# Redesigning a nanobody against a Chloroflexota DUF2283 protein

The target is a DUF2283 domain-containing protein from a Chloroflexota bacterium: MEPVLPLSEDMADAIEVRVNEVGDILYLRFLRAKIATGREFGDWRNLDYDSEGRLIGVELIGLPRGVSLRGLPEADRIREALIAHGPPKLRVEGYEVFHPLNEPAPTV

The starting binder is a nanobody (VHH): QVQLQESGGGLVQPGGSLRLSCAASGTTVSSVSMGWYRQAPGKERELVASISRSGSARYAESVEGRFTISRDNVKNTLYLQMNSLKPEDTAMYYCRDLLGSSWGQGTQVTVSS

Co-folded model of the target and the binder:
Amino acid sequence: MEPVLPLSEDMADAIEVRVNEVGDILYLRFLRAKIATGREFGDWRNLDYDSEGRLIGVELIGLPRGVSLRGLPEADRIREALIAHGPPKLRVEGYEVFHPLNEPAPTV
Amino acid sequence: QVQLQESGGGLVQPGGSLRLSCAASGTTVSSVSMGWYRQAPGKERELVASISRSGSARYAESVEGRFTISRDNVKNTLYLQMNSLKPEDTAMYYCRDLLGSSWGQGTQVTVSS
């Protein structure tokens, strides 16, 4: 009986960019892994790392005014991932990242 | 399933203080970025304060120096201490897991003489 390919391998390769319901916060996930440490880089930019010290996630806050990727570890890799996987309203201009506020969520 | 329950709003005079509370279940307040939004009638939603997983707080310019976000990991509760309140702080205040999809009912803060 052949073993089924572990689901975690497929999920570990998936890159996902998610903008929250409000439209002002983005999370980029490079890998599905447990977060071991989080690092803050100036205002509104947080990077998450696994236990091996690998960058696994990026949180950007304040998208309507724009968030700079300058000075972040692996900034080019982050920029390329946002361009490749970002939702339609996400704009990346050089190293600046923008998204407008979304419409309020419907009631009920 | 994450549940967030805001409380502590009310009517207060200008210059007064309130402390908002947000009791959480289905998540741990220290394991995610948490924050407070506010929205007054006819205004855009505004992220007022946030606290990162590592405990670093950030504030909107309009409230910096007057508001303080904090959390109590034992009670699993997020707080917003609001001092020197002004009429323009009048709004419905919402606690959020900043990347989550859940909204509570909010708690009304009204600053009026």

The site spans several strands and their loops, where the target's acidic Glu21, Asp24, Glu40, Asp48 and Glu59 lie among hydrophobic Val22, Ile25, Tyr27, Ile35 and Trp44. The binder's CDR2 faces the stretch from Ile35 to Asp48, CDR3 and part of the framework cover Asn20 to Tyr27, and CDR1 reaches Glu59.

All structures and effects described here come from computation, not from experiment. Numbering is sequential along each chain, not by an antibody scheme. Each round modifies the incumbent, the best design so far.

## Round 1: Ser101Leu

The binder's Ser101, in CDR3, only grazes target Glu21. According to the prediction, the Ser101Leu variant binds worse than the starting design, which remains the incumbent. The variant cannot be placed reliably on the target, so there are no contacts to explain the loss.

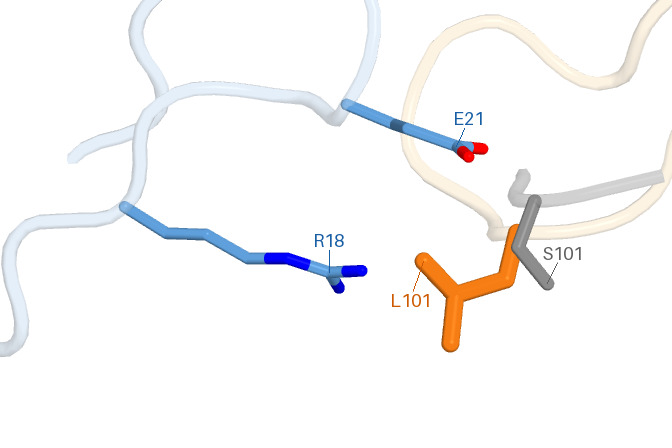
Ser101Leu beside target Arg18 and Glu21, with the old side chain gray, the new one orange and target residues blue. These views use one predicted model apiece and draw its polar contacts as dashes; only those that persist from model to model count as bonds in the text.

## Round 2: Thr28Ile and Leu99Asn

Thr28 in CDR1 has no persistent contact, while Leu99 in CDR3 rests against target Tyr27. The computed outcome of Thr28Ile with Leu99Asn is an improvement, and both are carried forward.

Ile28 also finds no steady partner, and Asn99 merely brushes target Arg18, Asn20 and Glu59. Elsewhere, binder Ser54 settles against target Gly38. These contacts do not clearly account for the gain.

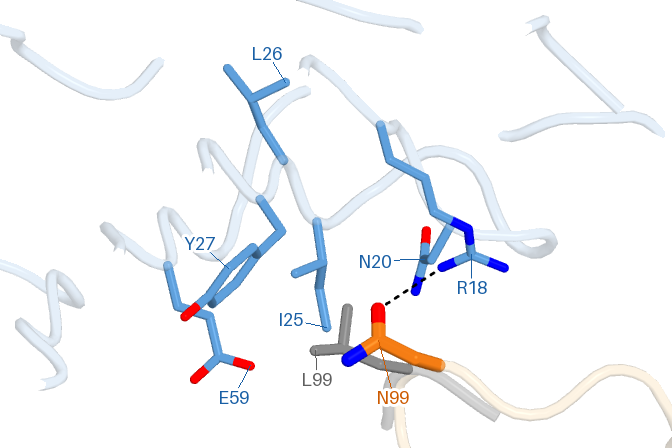
Leu99Asn among target Arg18, Asn20, Ile25, Tyr27 and Glu59.

## Round 3: Tyr59Val, Asn99Leu and Ser101Leu

Tyr59Val alters a CDR2 residue that skims target Trp44. In CDR3, Asn99Leu reverts the lightly engaged asparagine, and Ser101Leu returns beside target Glu21. Predicted affinity goes up, making this the incumbent.

Leu99 regains target Tyr27 and hydrogen-bonds through its backbone to Arg18, while Val59 and Leu101 make only glancing contact. Ser101Leu was unfavorable alone, so either its effect depends on context or its companions outweigh it.

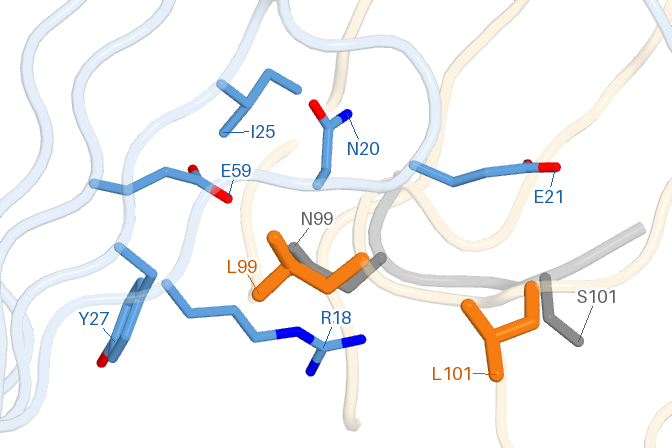
Asn99Leu and Ser101Leu near target Arg18, Asn20, Glu21 and Tyr27.

## Round 4: Ser33Gly and Leu101Gly

Ser33 in CDR1 hydrogen-bonds to target Glu59, and binder Leu101 lies at the edge of target Glu21. The sequence with glycine at both positions is predicted to bind far more loosely and is set aside.

No dependable complex emerges. Losing the serine hydroxyl and loosening the loops are both plausible causes, but this round cannot separate them.

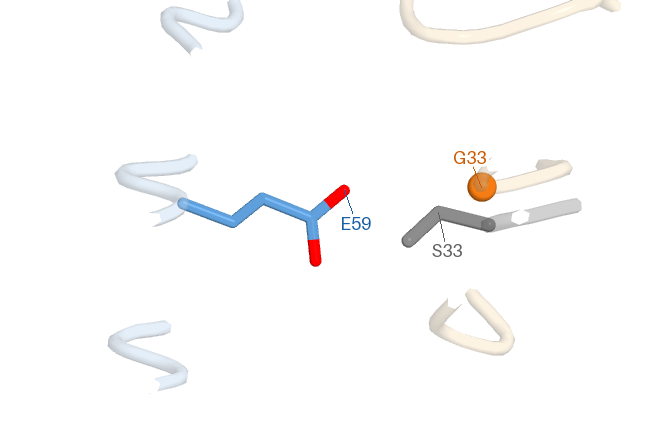
Ser33Gly opposite target Glu59.

## Round 5: Ser56Asn

Ser56 in CDR2 lies against target Glu40. Introducing Ser56Asn sharply decreases the modelled affinity, so serine stays.

Asn56 hardly engages target Glu40 and Asn46. Binder Tyr37 gains a hydrogen bond to target Asn20, but Ser54 leaves target Gly38, and Arg58 loses its hydrogen bond to the backbone of target Arg45. The longer polar side chain probably fits poorly and unsettles its CDR2 neighbors.

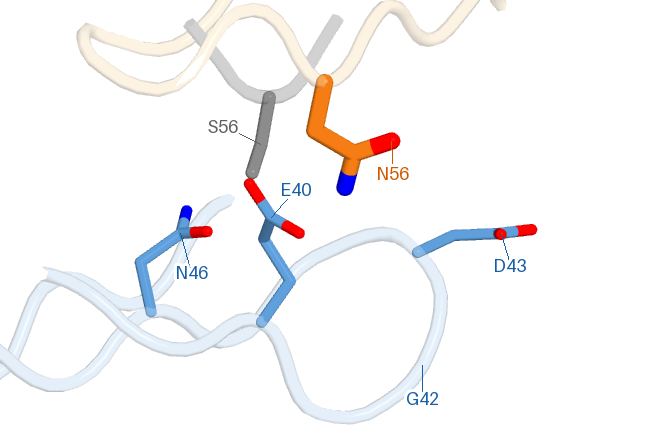
Ser56Asn with target Glu40, Gly42, Asp43 and Asn46.

## Round 6: Ser52Leu and Leu98Phe

Ser52 in CDR2 just reaches target Asn46. Leu98 in CDR3 sits on target Ile25 and makes a backbone hydrogen bond to Asn20. The prediction has the Ser52Leu, Leu98Phe variant binding far worse, and the incumbent stands.

Its position on the target is uncertain. Both substitutions add bulk, so crowding at either site is a reasonable guess.

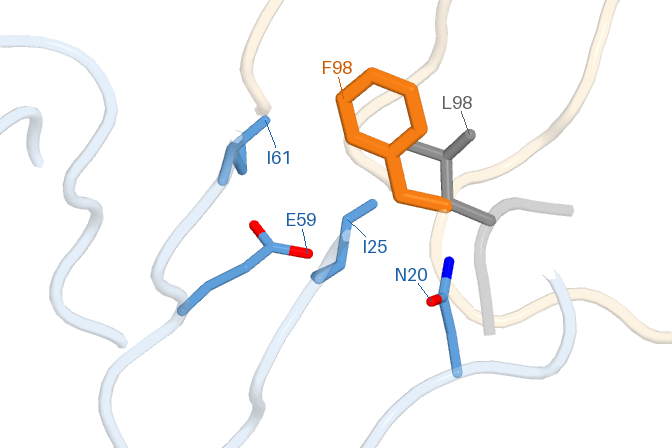
Leu98Phe near target Asn20, Ile25, Glu59 and Ile61.

## Round 7: Arg58Gly

Arg58 in CDR2 is heavily engaged with the target: it forms a salt bridge with Glu40, lies against Glu40 and Trp44, and hydrogen-bonds to Asn46 and the backbones of Gly42 and Arg45. The computed result of Arg58Gly is a large loss, and arginine is retained.

The variant has no well-defined binding mode. Glycine offers neither a guanidinium group nor an aliphatic stem, which likely leaves CDR2 without an anchor.

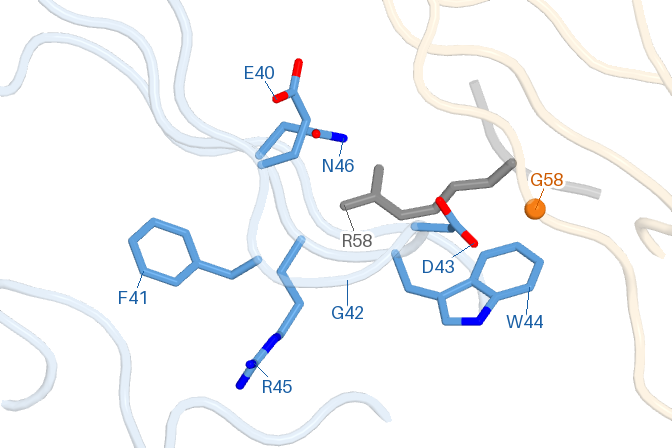
Arg58Gly against the target segment from Glu40 to Asn46.

## Round 8: Arg96Lys

Arg96 in CDR3 forms a salt bridge with target Glu21. With Arg96Lys, predicted affinity rises, and the lysine joins the incumbent.

Lys96 keeps the same bridge. Its smaller charged head may fit more comfortably, though the contacts themselves do not explain the difference.

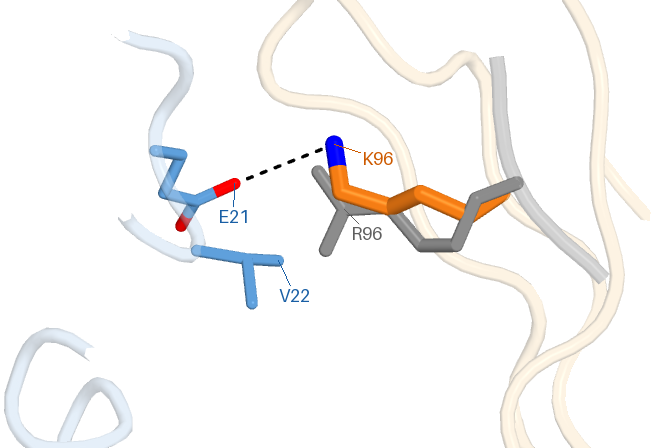
Arg96Lys beside target Glu21 and Val22.

## Round 9: Arg58Ala

Binder Arg58 still has its hydrogen bonds and its packing against target Glu40 and Trp44. The Arg58Ala sequence is expected to bind more loosely and is not kept.

Ala58 contacts target Asp43 and Trp44, but the hydrogen bonds vanish. Binder Arg45 also parts from target Pro104, and binder Ser54 from target Gly38. The methyl group apparently salvages some packing, which may be why the penalty is milder than with glycine.

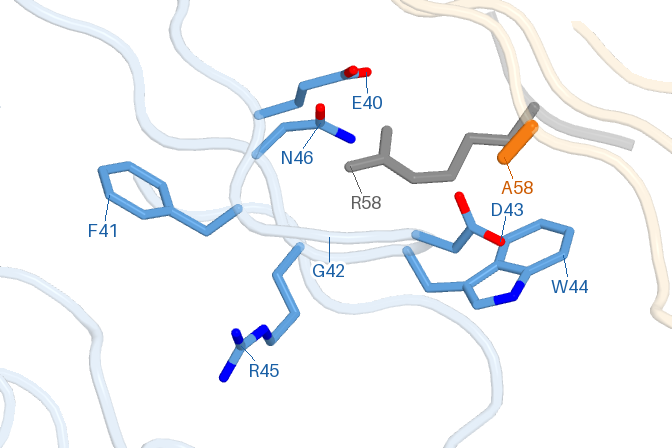
Arg58Ala with target Glu40, Gly42, Asp43, Trp44, Arg45 and Asn46.

## Round 10: Arg53Ala and Ser56Val

In CDR2, Arg53 leans on target Ile35 and forms a salt bridge with Asp48, while Ser56 meets target Glu40. Introducing Arg53Ala and Ser56Val increases the computed affinity, and both are adopted.

Ala53 gives up the bridge and scarcely reaches Ile35, but Val56 nestles against target Gly38, Arg39 and Asn46. Binder Ser54 shifts from target Gly38 to Thr37. Compact, nonpolar valine plausibly suits this strand surface better than asparagine did, although neither substitution is tested alone.

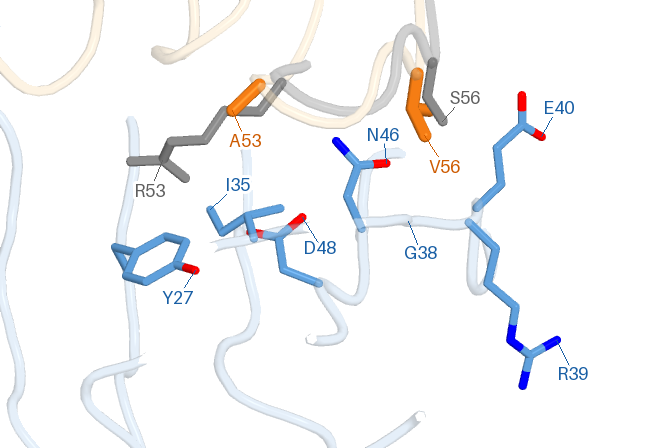
Arg53Ala and Ser56Val near target Ile35, Gly38, Arg39, Glu40, Asn46 and Asp48.

## Round 11: Ser54Thr

Ser54 in CDR2 now touches target Thr37 and hydrogen-bonds to Asp48. The Ser54Thr variant is predicted to bind far worse than the incumbent and is dropped.

Thr54 rests on target Gly38, without either of serine's contacts. Since the hydroxyl is still available, the added methyl branch is the likely problem, suggesting that space is tight.

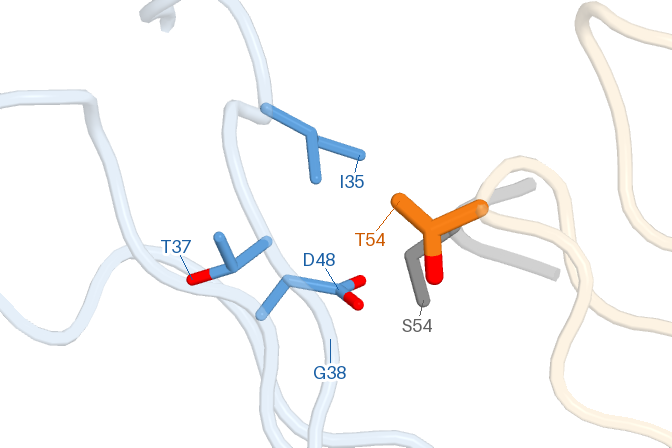
Ser54Thr among target Ile35, Thr37, Gly38 and Asp48.

## Round 12: Val56Arg, Arg58Ala and Leu98Ser

Binder Val56 covers target Gly38, Arg39 and Asn46, binder Arg58 grips the segment around target Trp44, and binder Leu98 covers target Ile25. The modelled effect of Val56Arg, Arg58Ala and Leu98Ser together is a large loss, leaving the incumbent unchanged.

No trustworthy arrangement is found. Arg58Ala was already unfavorable alone, and making the two hydrophobic positions polar probably adds to the damage.

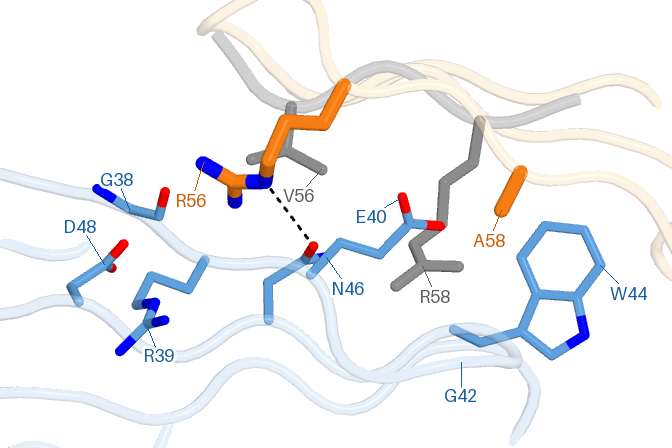
Val56Arg and Arg58Ala facing target Gly38, Arg39, Glu40, Trp44 and Asn46.

## Round 13: Ser54Arg, Val56Asp and Leu101Arg

Each substitution introduces a charge: Ser54Arg where serine meets target Thr37 and Asp48, Val56Asp where valine covers target Gly38, Arg39 and Asn46, and Leu101Arg where leucine now rests on target Glu21. Predicted affinity falls steeply, and none is kept.

The complex is too uncertain to read. Arginine may crowd position 54, and Asp56 may be repelled by target Glu40, but the blame cannot be apportioned.

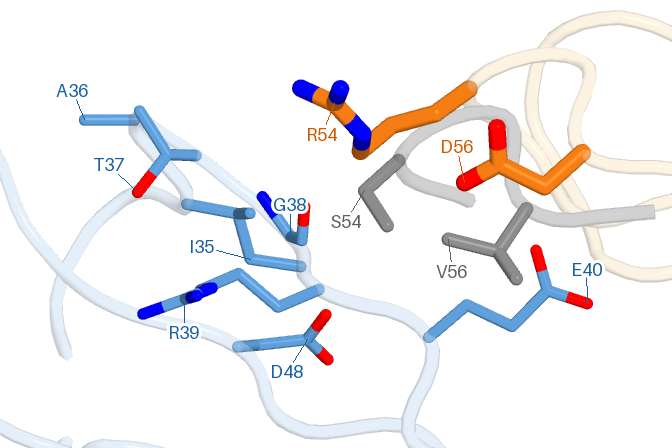
Ser54Arg and Val56Asp beside target Ile35 through Glu40, and Asp48.

## Round 14: Ser54Arg, Arg58Gly and Leu98Phe

These substitutions replace the serine bonded to target Asp48, the arginine lying on target Glu40 and Trp44, and the leucine over target Ile25. The resulting sequence is computed to bind much more loosely and is discarded.

Again the binder cannot be placed with confidence. Arg58Gly did as much by itself, so we learn little about the other two.

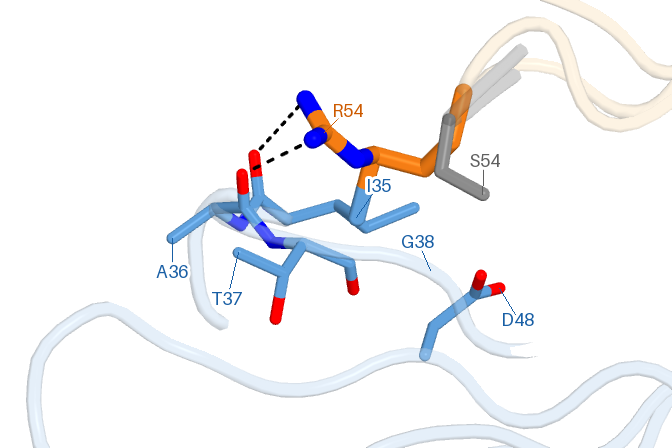
Ser54Arg near target Ile35, Thr37, Gly38 and Asp48.

## Round 15: Ser54Gly

Ser54Gly removes the side chain from the binder residue that contacts target Thr37 and Asp48. Introducing it increases the predicted affinity, and the variant becomes the incumbent.

Gly54 forms a backbone-to-backbone hydrogen bond with target Gly38, and binder Ala53 now sits against target Ile35. Glycine's small size and conformational freedom seem to let the loop approach the strand, more than repaying the lost bond to Asp48.

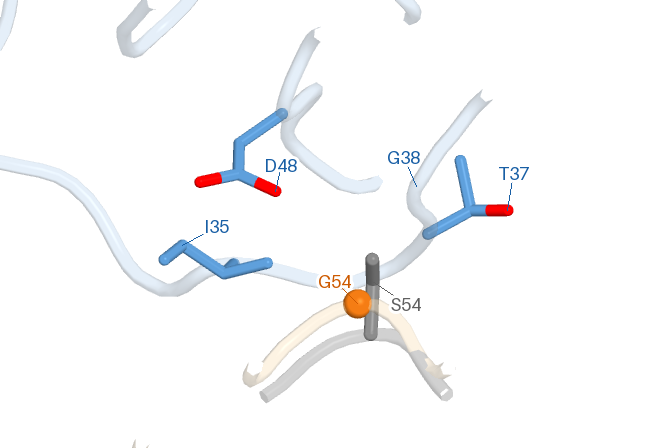
Ser54Gly with target Ile35, Thr37, Gly38 and Asp48.

## Round 16: Gly54Tyr

Gly54Tyr puts an aromatic ring on the binder residue paired with the backbone of target Gly38. The computed outcome is a large loss, so glycine stays.

Tyr54 lies against target Thr37 and Gly38, but the backbone bond is gone. Although binder Leu99 gains target Ile25, the binder's Ala53, Val56 and Arg45 lose their packing against target Ile35, Gly38 and Val22, respectively. The ring probably props CDR2 away from the strand.

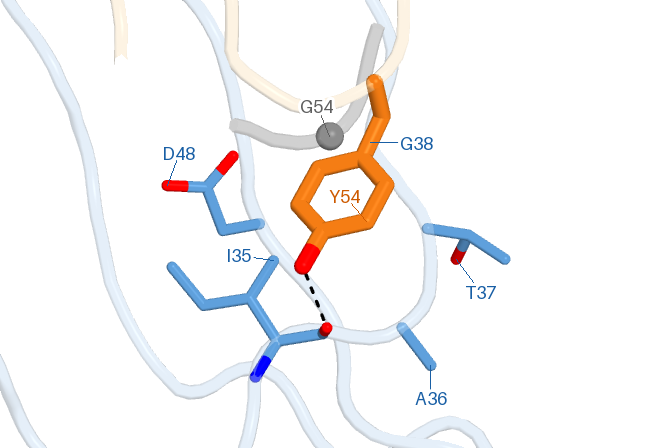
Gly54Tyr alongside target Ile35, Thr37, Gly38 and Asp48.

## The final design

The best design overall comes from round 15: QVQLQESGGGLVQPGGSLRLSCAASGTIVSSVSMGWYRQAPGKERELVASISAGGVARVAESVEGRFTISRDNVKNTLYLQMNSLKPEDTAMYYCKDLLGLSWGQGTQVTVSS

It carries Thr28Ile, Arg53Ala, Ser54Gly, Ser56Val, Tyr59Val, Arg96Lys and Ser101Leu. Its interface is modelled with confidence, and it is predicted to bind far better than the starting nanobody.

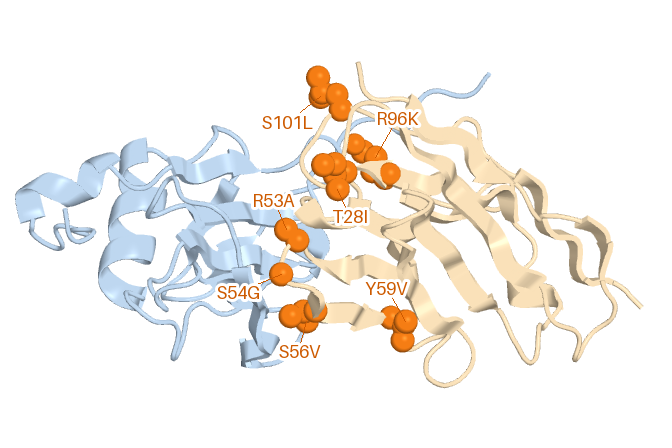
The final complex, with the target pale blue, the binder pale orange and side chains that differ from the start as orange spheres.

## What this target wants from a binder

The predictions favor a CDR2 that lies close to the target's strand. Glycine at binder position 54 pairs with the backbone of target Gly38, flanked by compact nonpolar Ala53 and Val56, whose benefit is seen only as a pair. Arginine at 58 anchors the loop, lying against target Glu40 and Trp44 and hydrogen-bonding to Asn46 and the nearby backbone.

In CDR3, they favor lysine over arginine at 96, opposite target Glu21. Leucines at 98 and 99 cover target Ile25 and Tyr27, though 99 also accepts asparagine in one improved design. Binder Ser33 keeps a hydroxyl for target Glu59, and framework Tyr37, Arg45 and Trp103, never varied, hold the loop around target Val22. The individual value of the substitutions at 28, 59 and 101 is unresolved.

The predictions disfavor branching or bulk at 54, asparagine at 56 and truncation of Arg58. On the weaker evidence of combined substitutions, they also disfavor charge at 56, leucine at 52, and replacing Ser33 or Leu98. Acidic as the site is, they favor close fit and well-placed basic residues over simply adding positive charge.